Q: The target is the phage transcriptional regulator AlpA from Pseudomonadota.

Target sequence: MRRTIRRHQLREMVPLADTTIYDMEQRGEFPQRFYLTSRCVVWDLSEVEAWLEERRRASRAKAVKRAPIPDVQLRKTRPIKHPARA

Starting nanobody sequence: AVQLQASGGGFVQPGGSLRLSCAASGFPISRSNLGWFRQAPGKEREFVSAISNSGGTTYYADSVKGRFTISRDNSKNTVYLQMNSLRAEDTATYYCARFAFGHEGSVYTVSIVGVWGQGTQVTVSS

Co-folded model of the target and the binder:
Amino acid sequence: MRRTIRRHQLREMVPLADTTIYDMEQRGEFPQRFYLTSRCVVWDLSEVEAWLEERRRASRAKAVKRAPIPDVQLRKTRPIKHPARA
Amino acid sequence: AVQLQASGGGFVQPGGSLRLSCAASGFPISRSNLGWFRQAPGKEREFVSAISNSGGTTYYADSVKGRFTISRDNSKNTVYLQMNSLRAEDTATYYCARFAFGHEGSVYTVSIVGVWGQGTQVTVSS
């Protein structure tokens, strides 16, 4: 069964700028949007959920990969960027 | 309509070779992450190989590394799986897939497949 979400629902699940999401889509790194009508853009909910799970897994892998070096910078603050307010 | 049509399966003796083809329609493969899965009777569908749209990086399951090669031909909108040094354990139905997303370091599993093709049977037996 296919469930779709619109931009405002996507923003709540994935609090990234529209341009960031677009750029990731163009690189094949985010689920592709599709049109229900010329003015209605949606994403597949299951695909977005799978993407979030993969992001969580990738984050854990990076933390493990950096464990031989003190990860103070990684845990302290993110550089300047605040991508999400959901 | 988005479709993936796998072909090229058959019967082959151990040590033999086959080339599978996956013709895509309804989308350009140049912007897609594509791959192959296989399923033996009574087993779960397992990852075989993937090719990313970005840079054409290729990925392989450990069980097929060095024996299988994935490639693409954007002009024919087709992905290939060259299978060499085939073994009885390679017997399965092979499925072409388009992933919903992918990047360097992705773990390619069934959970991120957005589109499945129909399977093509590969049987390796003496």

A: All structures and outcomes here are computed predictions, with no experimental measurement behind them.

Q: Numbering straight along each chain, the first step is F101I in the binder's CDR3. What does it do?

A: F101 rests against target E29, F30, P31, A50, W51 and E54. With isoleucine, predicted affinity is lower, so the starting design remains the parent, the best design so far. The variant cannot be placed reliably on the target. A smaller, branched side chain probably cannot cover the patch as the flat ring does.

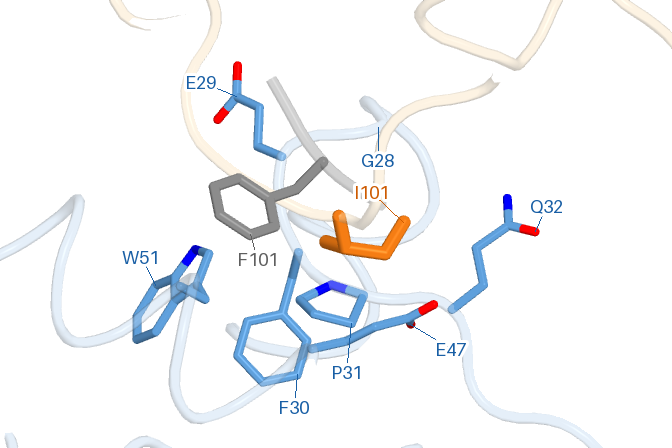
F101I overlaid on the parent's pose, with the old side chain gray, the new one orange and target residues, including F30, P31 and W51, blue. Each close-up shows one of several predicted models, with close polar atoms joined by dashes; some don't hold up in repeat predictions, and the text doesn't count them.

Q: What about G114N, further along CDR3?

A: G114 only grazes target E47. The swap is predicted to be beneficial and becomes part of the parent. N114 hydrogen-bonds to E47, which likely explains the gain: an amide can donate a hydrogen bond to a carboxylate, whereas glycine has no side chain to offer.

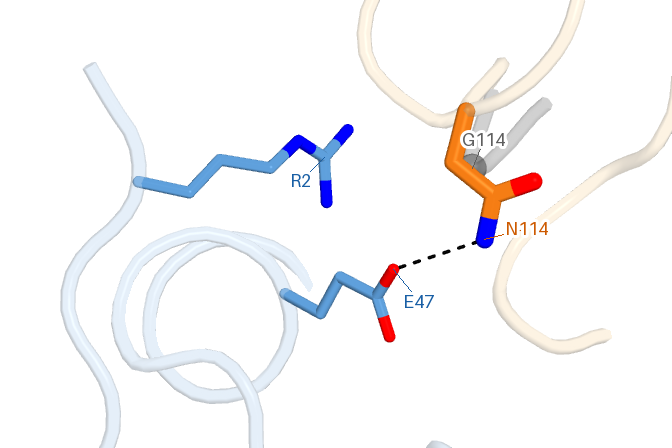
G114N with target R2 and E47.

Q: How does S54N in CDR2 compare?

A: Binder S54 has no lasting contact with the target. The variant scores level with the parent, so serine stays. The asparagine leans against target R27, but that extra contact appears to add little.

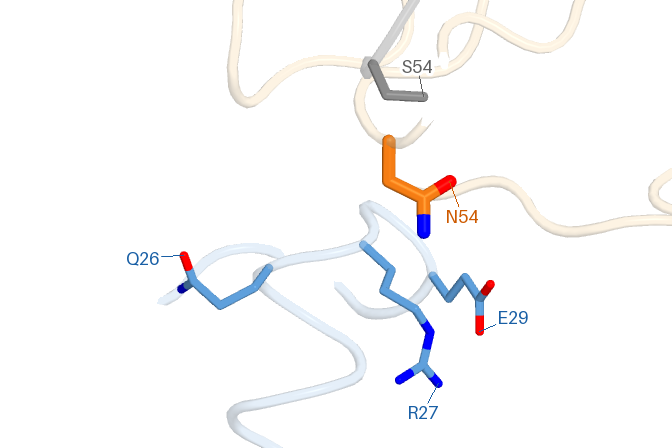
S54N beside target Q26, R27 and E29.

Q: And G102Y in CDR3?

A: G102 makes a hydrogen bond with target G28, main chain to main chain. Tyrosine is predicted to be neutral and is not kept. The same bond persists and the ring gains no contact, suggesting that there is room for a large side chain here.

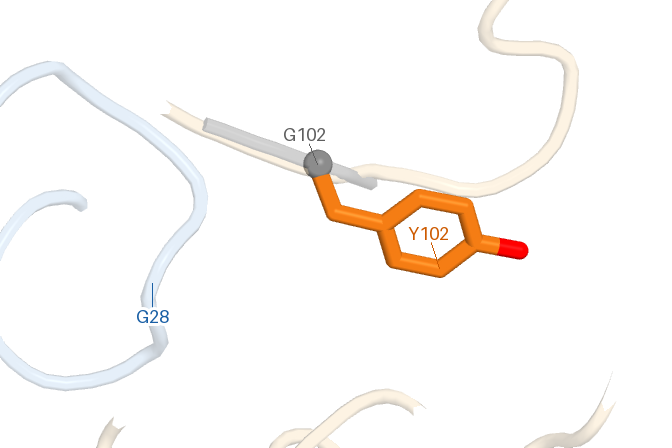
G102Y with target G28.

Q: What happens with R31H in CDR1?

A: In this parent, binder R31 just brushes target Q32. Predicted affinity is about the same, and arginine stays. Histidine lightly touches target Q26, G28 and Q32, while the backbone of binder G105 gains a hydrogen bond to target R57. Position 31 seems too loosely engaged for this exchange to matter.

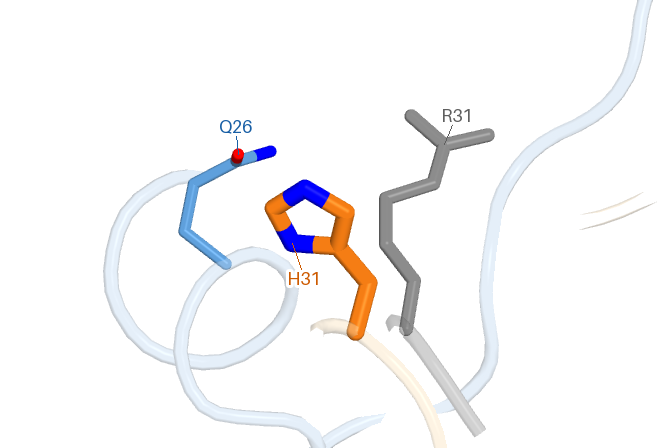
R31H near target Q26.

Q: Back at position 102, what does G102D do?

A: It replaces the glycine whose backbone pairs with target G28. The variant scores far below the parent and is dropped. The backbone bond survives, but the binder shifts on the target. Since tyrosine is tolerated, size is an unlikely cause. The negative charge may be unwelcome near a target loop that carries E29.

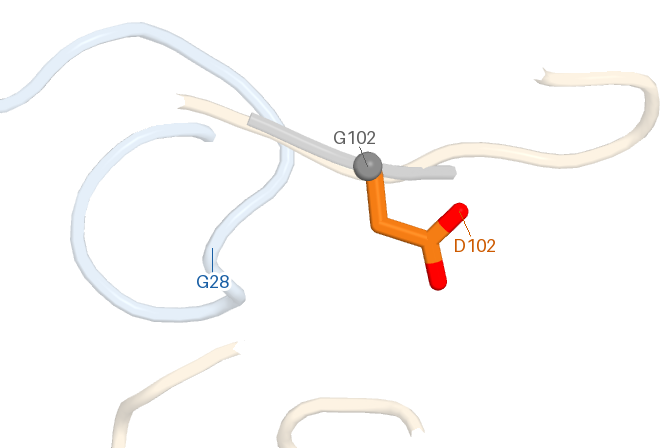
G102D with target G28.

Q: How about A100K in CDR3?

A: A100 sits against target E47. Lysine makes a much poorer predicted binder, so alanine stays. No dependable bound arrangement emerges. Opposite charges might suggest a salt bridge, but that needs suitable geometry, and a long side chain may not fit where a methyl group already reaches the target.

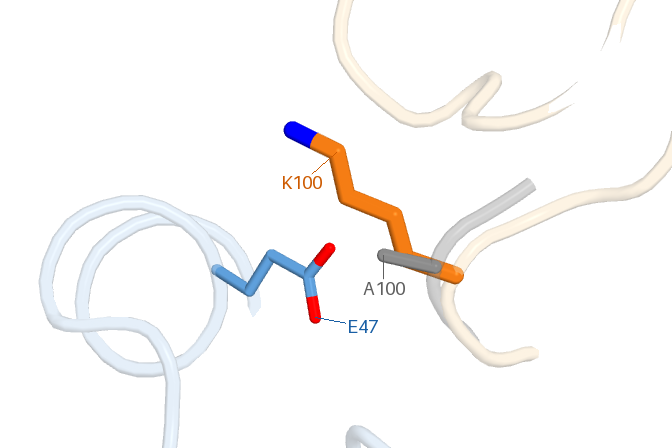
A100K with target E47.

Q: What does F101W give?

A: In the current parent, F101 contacts target F30, P31, A50, W51 and E54. Tryptophan is predicted to be deleterious and is not kept. It retains those neighbours, adds target E29 and hydrogen-bonds to E54. Binder R31 and H103 also gain hydrogen bonds, to target Q26 and E54 respectively. These contacts do not explain the loss, though the larger ring may fit less comfortably.

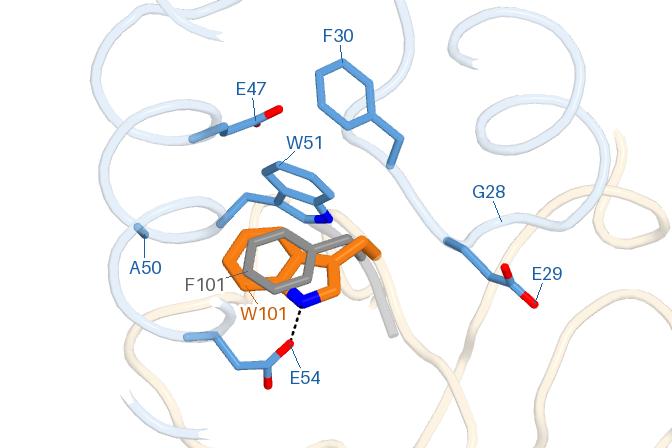
F101W among target residues including E29, F30, W51 and E54.

Q: And A100R?

A: This again replaces the alanine lying against target E47. Predicted affinity is far lower, and the parent stands. As with lysine, the binder's placement is uncertain. Both results suggest that a long, positively charged side chain suits this position poorly, despite the neighbouring acid.

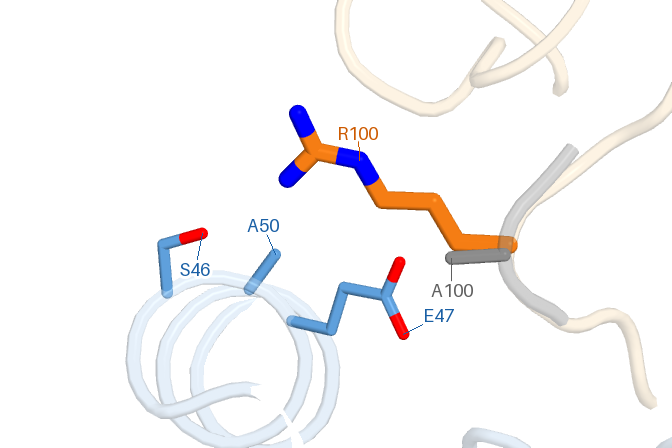
A100R beside target S46, E47 and A50.

Q: What comes of G102L?

A: The parent still has glycine here, backbone-bonded to target G28. Leucine scores above it and is carried forward alongside G114N. The bond holds, the binder repositions, and binder N33 now presses against G28. With tyrosine neutral and aspartate strongly unfavorable, a medium-sized aliphatic group may encourage a better seating of the loop. The effect looks indirect, since leucine itself gains no contact.

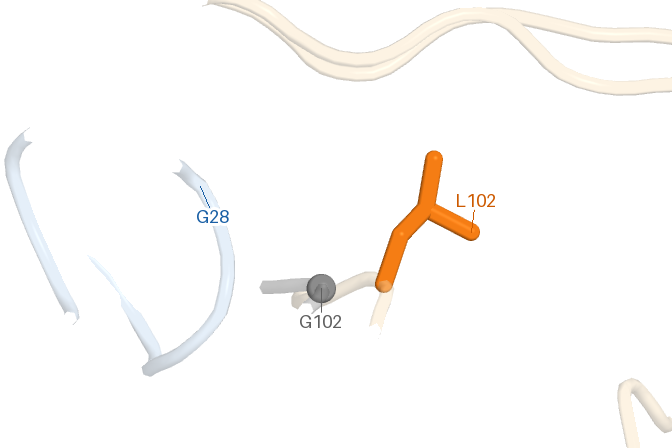
G102L near target G28, with the previous binder superimposed on the new pose.

Q: What about G55D in CDR2?

A: Binder G55 makes no consistent target contact. Aspartate gives a poorer predicted binder and is set aside. It finds no steady partner either, but the binder moves: its S54 now touches target R27 and hydrogen-bonds to that residue's backbone, while its N33 loses the packing against target G28. Glycine's flexibility may help shape CDR2, or the added charge may be the problem.

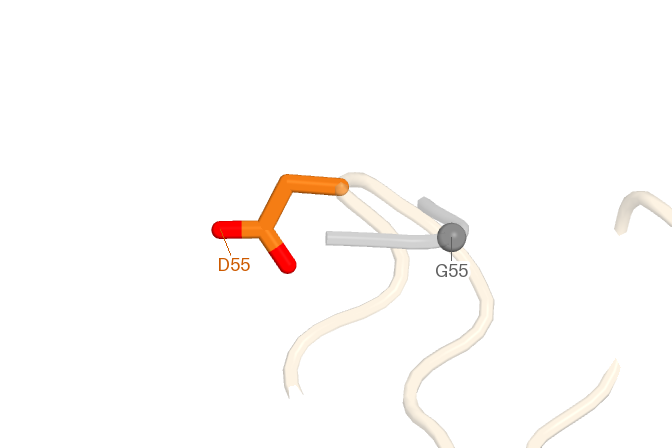
G55D with the previous binder superimposed on the new pose and no target residue near enough to draw.

Q: How does G105W in CDR3 fare?

A: G105 makes only glancing contact with target A58. Predicted affinity is lower with tryptophan, so glycine stays. The ring lies against target K62, and the binding orientation changes. Accommodating so much bulk may cost more than the new contact returns.

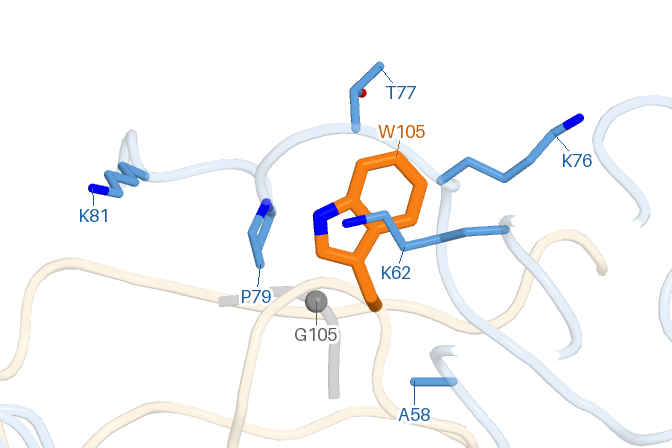
G105W with target residues including A58, K62 and P79.

Q: And next door, S106R?

A: Binder S106 skims target E54. The swap is predicted to be deleterious, leaving the parent unchanged. Arginine ends up near target R57, where the like charges probably repel. The binder shifts, its H103 moves from target E29 to E54, and its V107 loses a backbone hydrogen bond to E54.

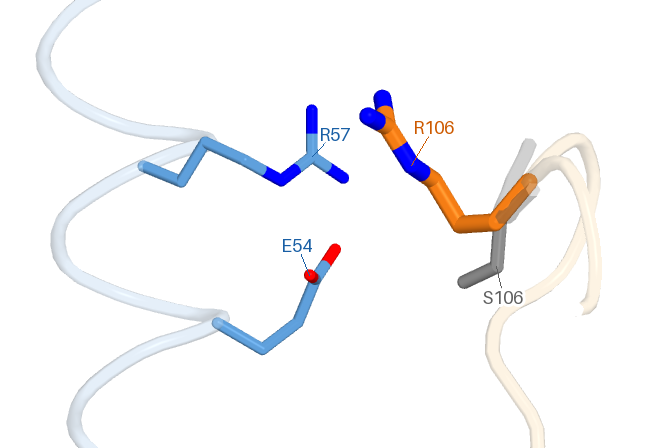
S106R near target E54 and R57, with the previous binder overlaid on the new pose.

Q: What does T109S do in the same loop?

A: Binder T109 has no stable partner on the target. Predicted affinity is higher with serine, which joins the parent. Serine has no steady contact either, but the binder resettles and its N53 gains a hydrogen bond to the backbone of target E25. Binder H103 trades target E29 for E54, and binder V107 loses its backbone bond to E54.

Those two changes also occur with S106R, so they are unlikely to explain the gain alone. Removing a methyl group may let the binder sit in a way that serves N53 better.

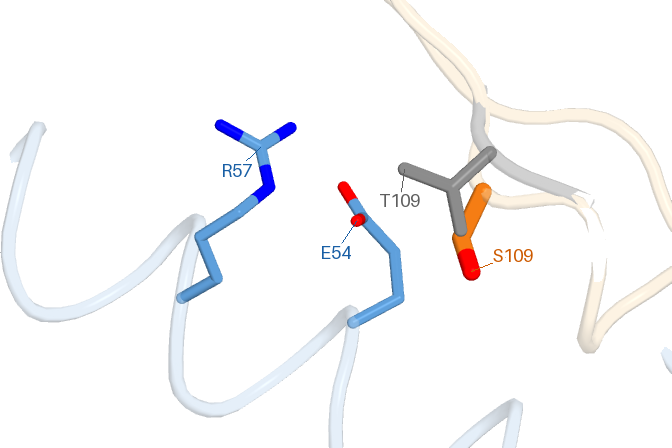
T109S with target E54 and R57.

Q: What is the effect of F101T?

A: F101 spans target E29, F30, P31, A50, W51 and E54. Threonine scores far below the parent and is discarded. It keeps E29, F30, P31 and W51 but no longer reaches A50 or E54. Binder I112 takes up those two, and the backbone of binder S109 bonds to E54. Apparently these cannot replace a broad hydrophobic ring.

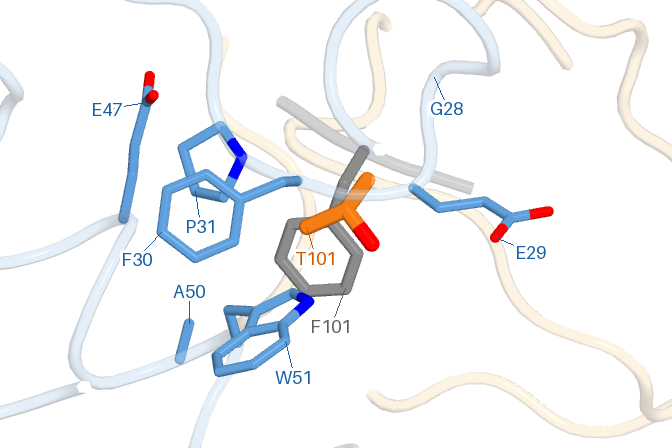
F101T among target residues including F30, P31, A50 and W51.

Q: And A100V?

A: Binder A100 still touches target E47. Valine leaves predicted affinity essentially unchanged and is not adopted. It contacts target P31 as well as E47, while binder N53 loses its hydrogen bond to the backbone of target Q26. Gain and loss may cancel. Unlike lysine or arginine, a compact nonpolar group seems to fit.

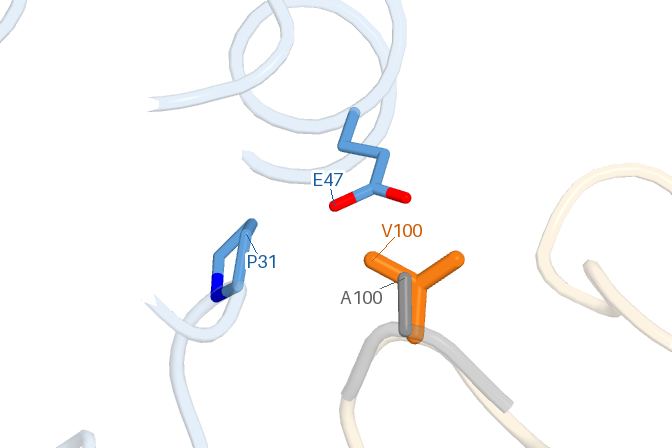
A100V with target P31 and E47.

Q: What happens with N53E in CDR2?

A: Binder N53 hydrogen-bonds to the backbone of target E25 and Q26. Glutamate is predicted to be strongly deleterious, so asparagine stays. Both bonds vanish, leaving glutamate against target R27 and G28, while binder H103 regains target E29. The likely reason is that an amide can donate hydrogen bonds to backbone carbonyls and a charged carboxylate cannot.

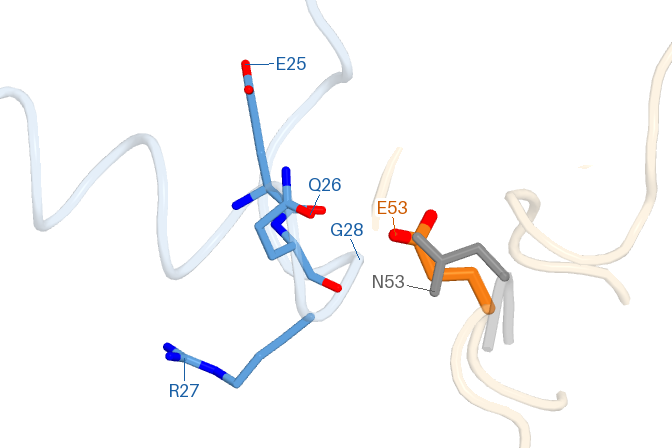
N53E beside target E25, Q26, R27 and G28.

Q: How does F101I behave in the present parent?

A: The ring it replaces still covers target E29, F30, P31, A50, W51 and E54. This time predicted affinity is far lower, and phenylalanine is retained. Again the variant has no trustworthy placement. Hydrophobicity alone seems insufficient, and together with tryptophan and threonine, this points to a need for phenylalanine's size and shape.

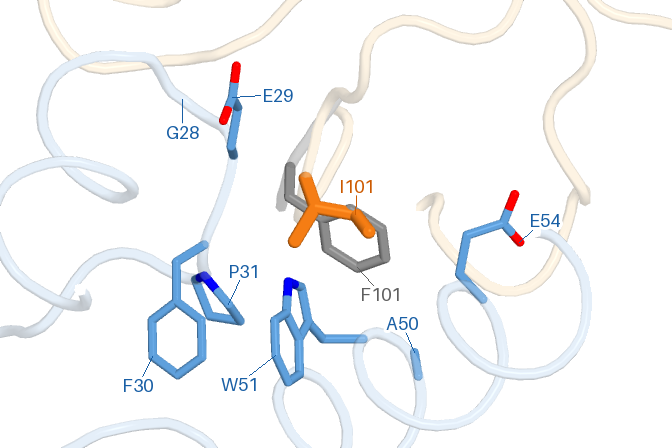
F101I with target residues including F30, P31, W51 and E54.

Q: What about N33Y in CDR1?

A: Binder N33 nestles against target G28 and hydrogen-bonds to its backbone. Tyrosine yields a much poorer predicted binder and is not kept. It bonds to the backbone of target E25 and G28 and contacts G28 and Q32, while the backbone of binder R31 also bonds to Q32. However, the binder shifts and its N53 loses both bonds, to target E25 and Q26. The bulky ring plausibly makes its contacts at N53's expense.

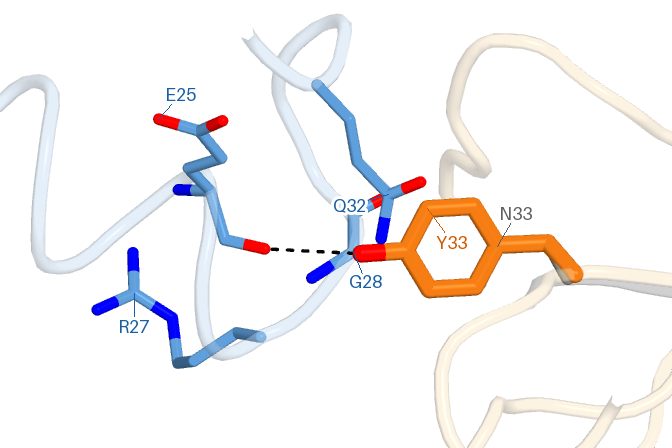
N33Y with target E25, R27, G28 and Q32.

Q: Which design is best overall?

A: The one carrying G102L/T109S/G114N. It scores far above the starting design, and its interface is predicted with confidence.

Its sequence: AVQLQASGGGFVQPGGSLRLSCAASGFPISRSNLGWFRQAPGKEREFVSAISNSGGTTYYADSVKGRFTISRDNSKNTVYLQMNSLRAEDTATYYCARFAFLHEGSVYSVSIVNVWGQGTQVTVSS

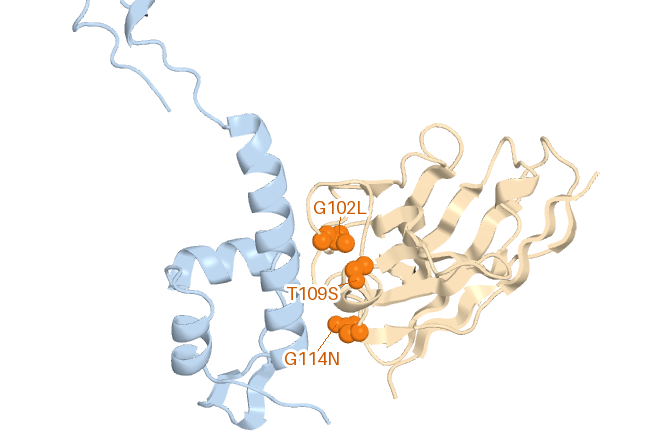
The whole final complex, with the target pale blue, the binder pale orange and the side chains of G102L/T109S/G114N as orange spheres.

Q: So what does this target want from a binder?

A: The predictions favor phenylalanine at binder position 101, bridging the target loop at E29, F30 and P31 and the helix at A50, W51 and E54. Beside it, position 100 suits a small nonpolar residue, alanine or valine, against target E47. Position 102 bonds to target G28 through its backbone and does best with leucine among the residues compared.

Around that core, they favor compact, neutral hydrogen-bonding groups: binder N33 for the backbone of target G28, binder N53 for the backbone of target E25 and Q26, and binder N114 for target E47. Binder H103 bonds to target E54, though no swap tests it. Serine is preferred to threonine at 109, apparently through an indirect effect.

The predictions disfavor isoleucine, threonine or tryptophan at binder position 101, long positive side chains at 100, arginine at 106, acids at 53, 55 or 102, and large rings at 33 or 105. Extra contacts alone are a poor guide to predicted affinity, especially when they displace the bonds to the target's backbone.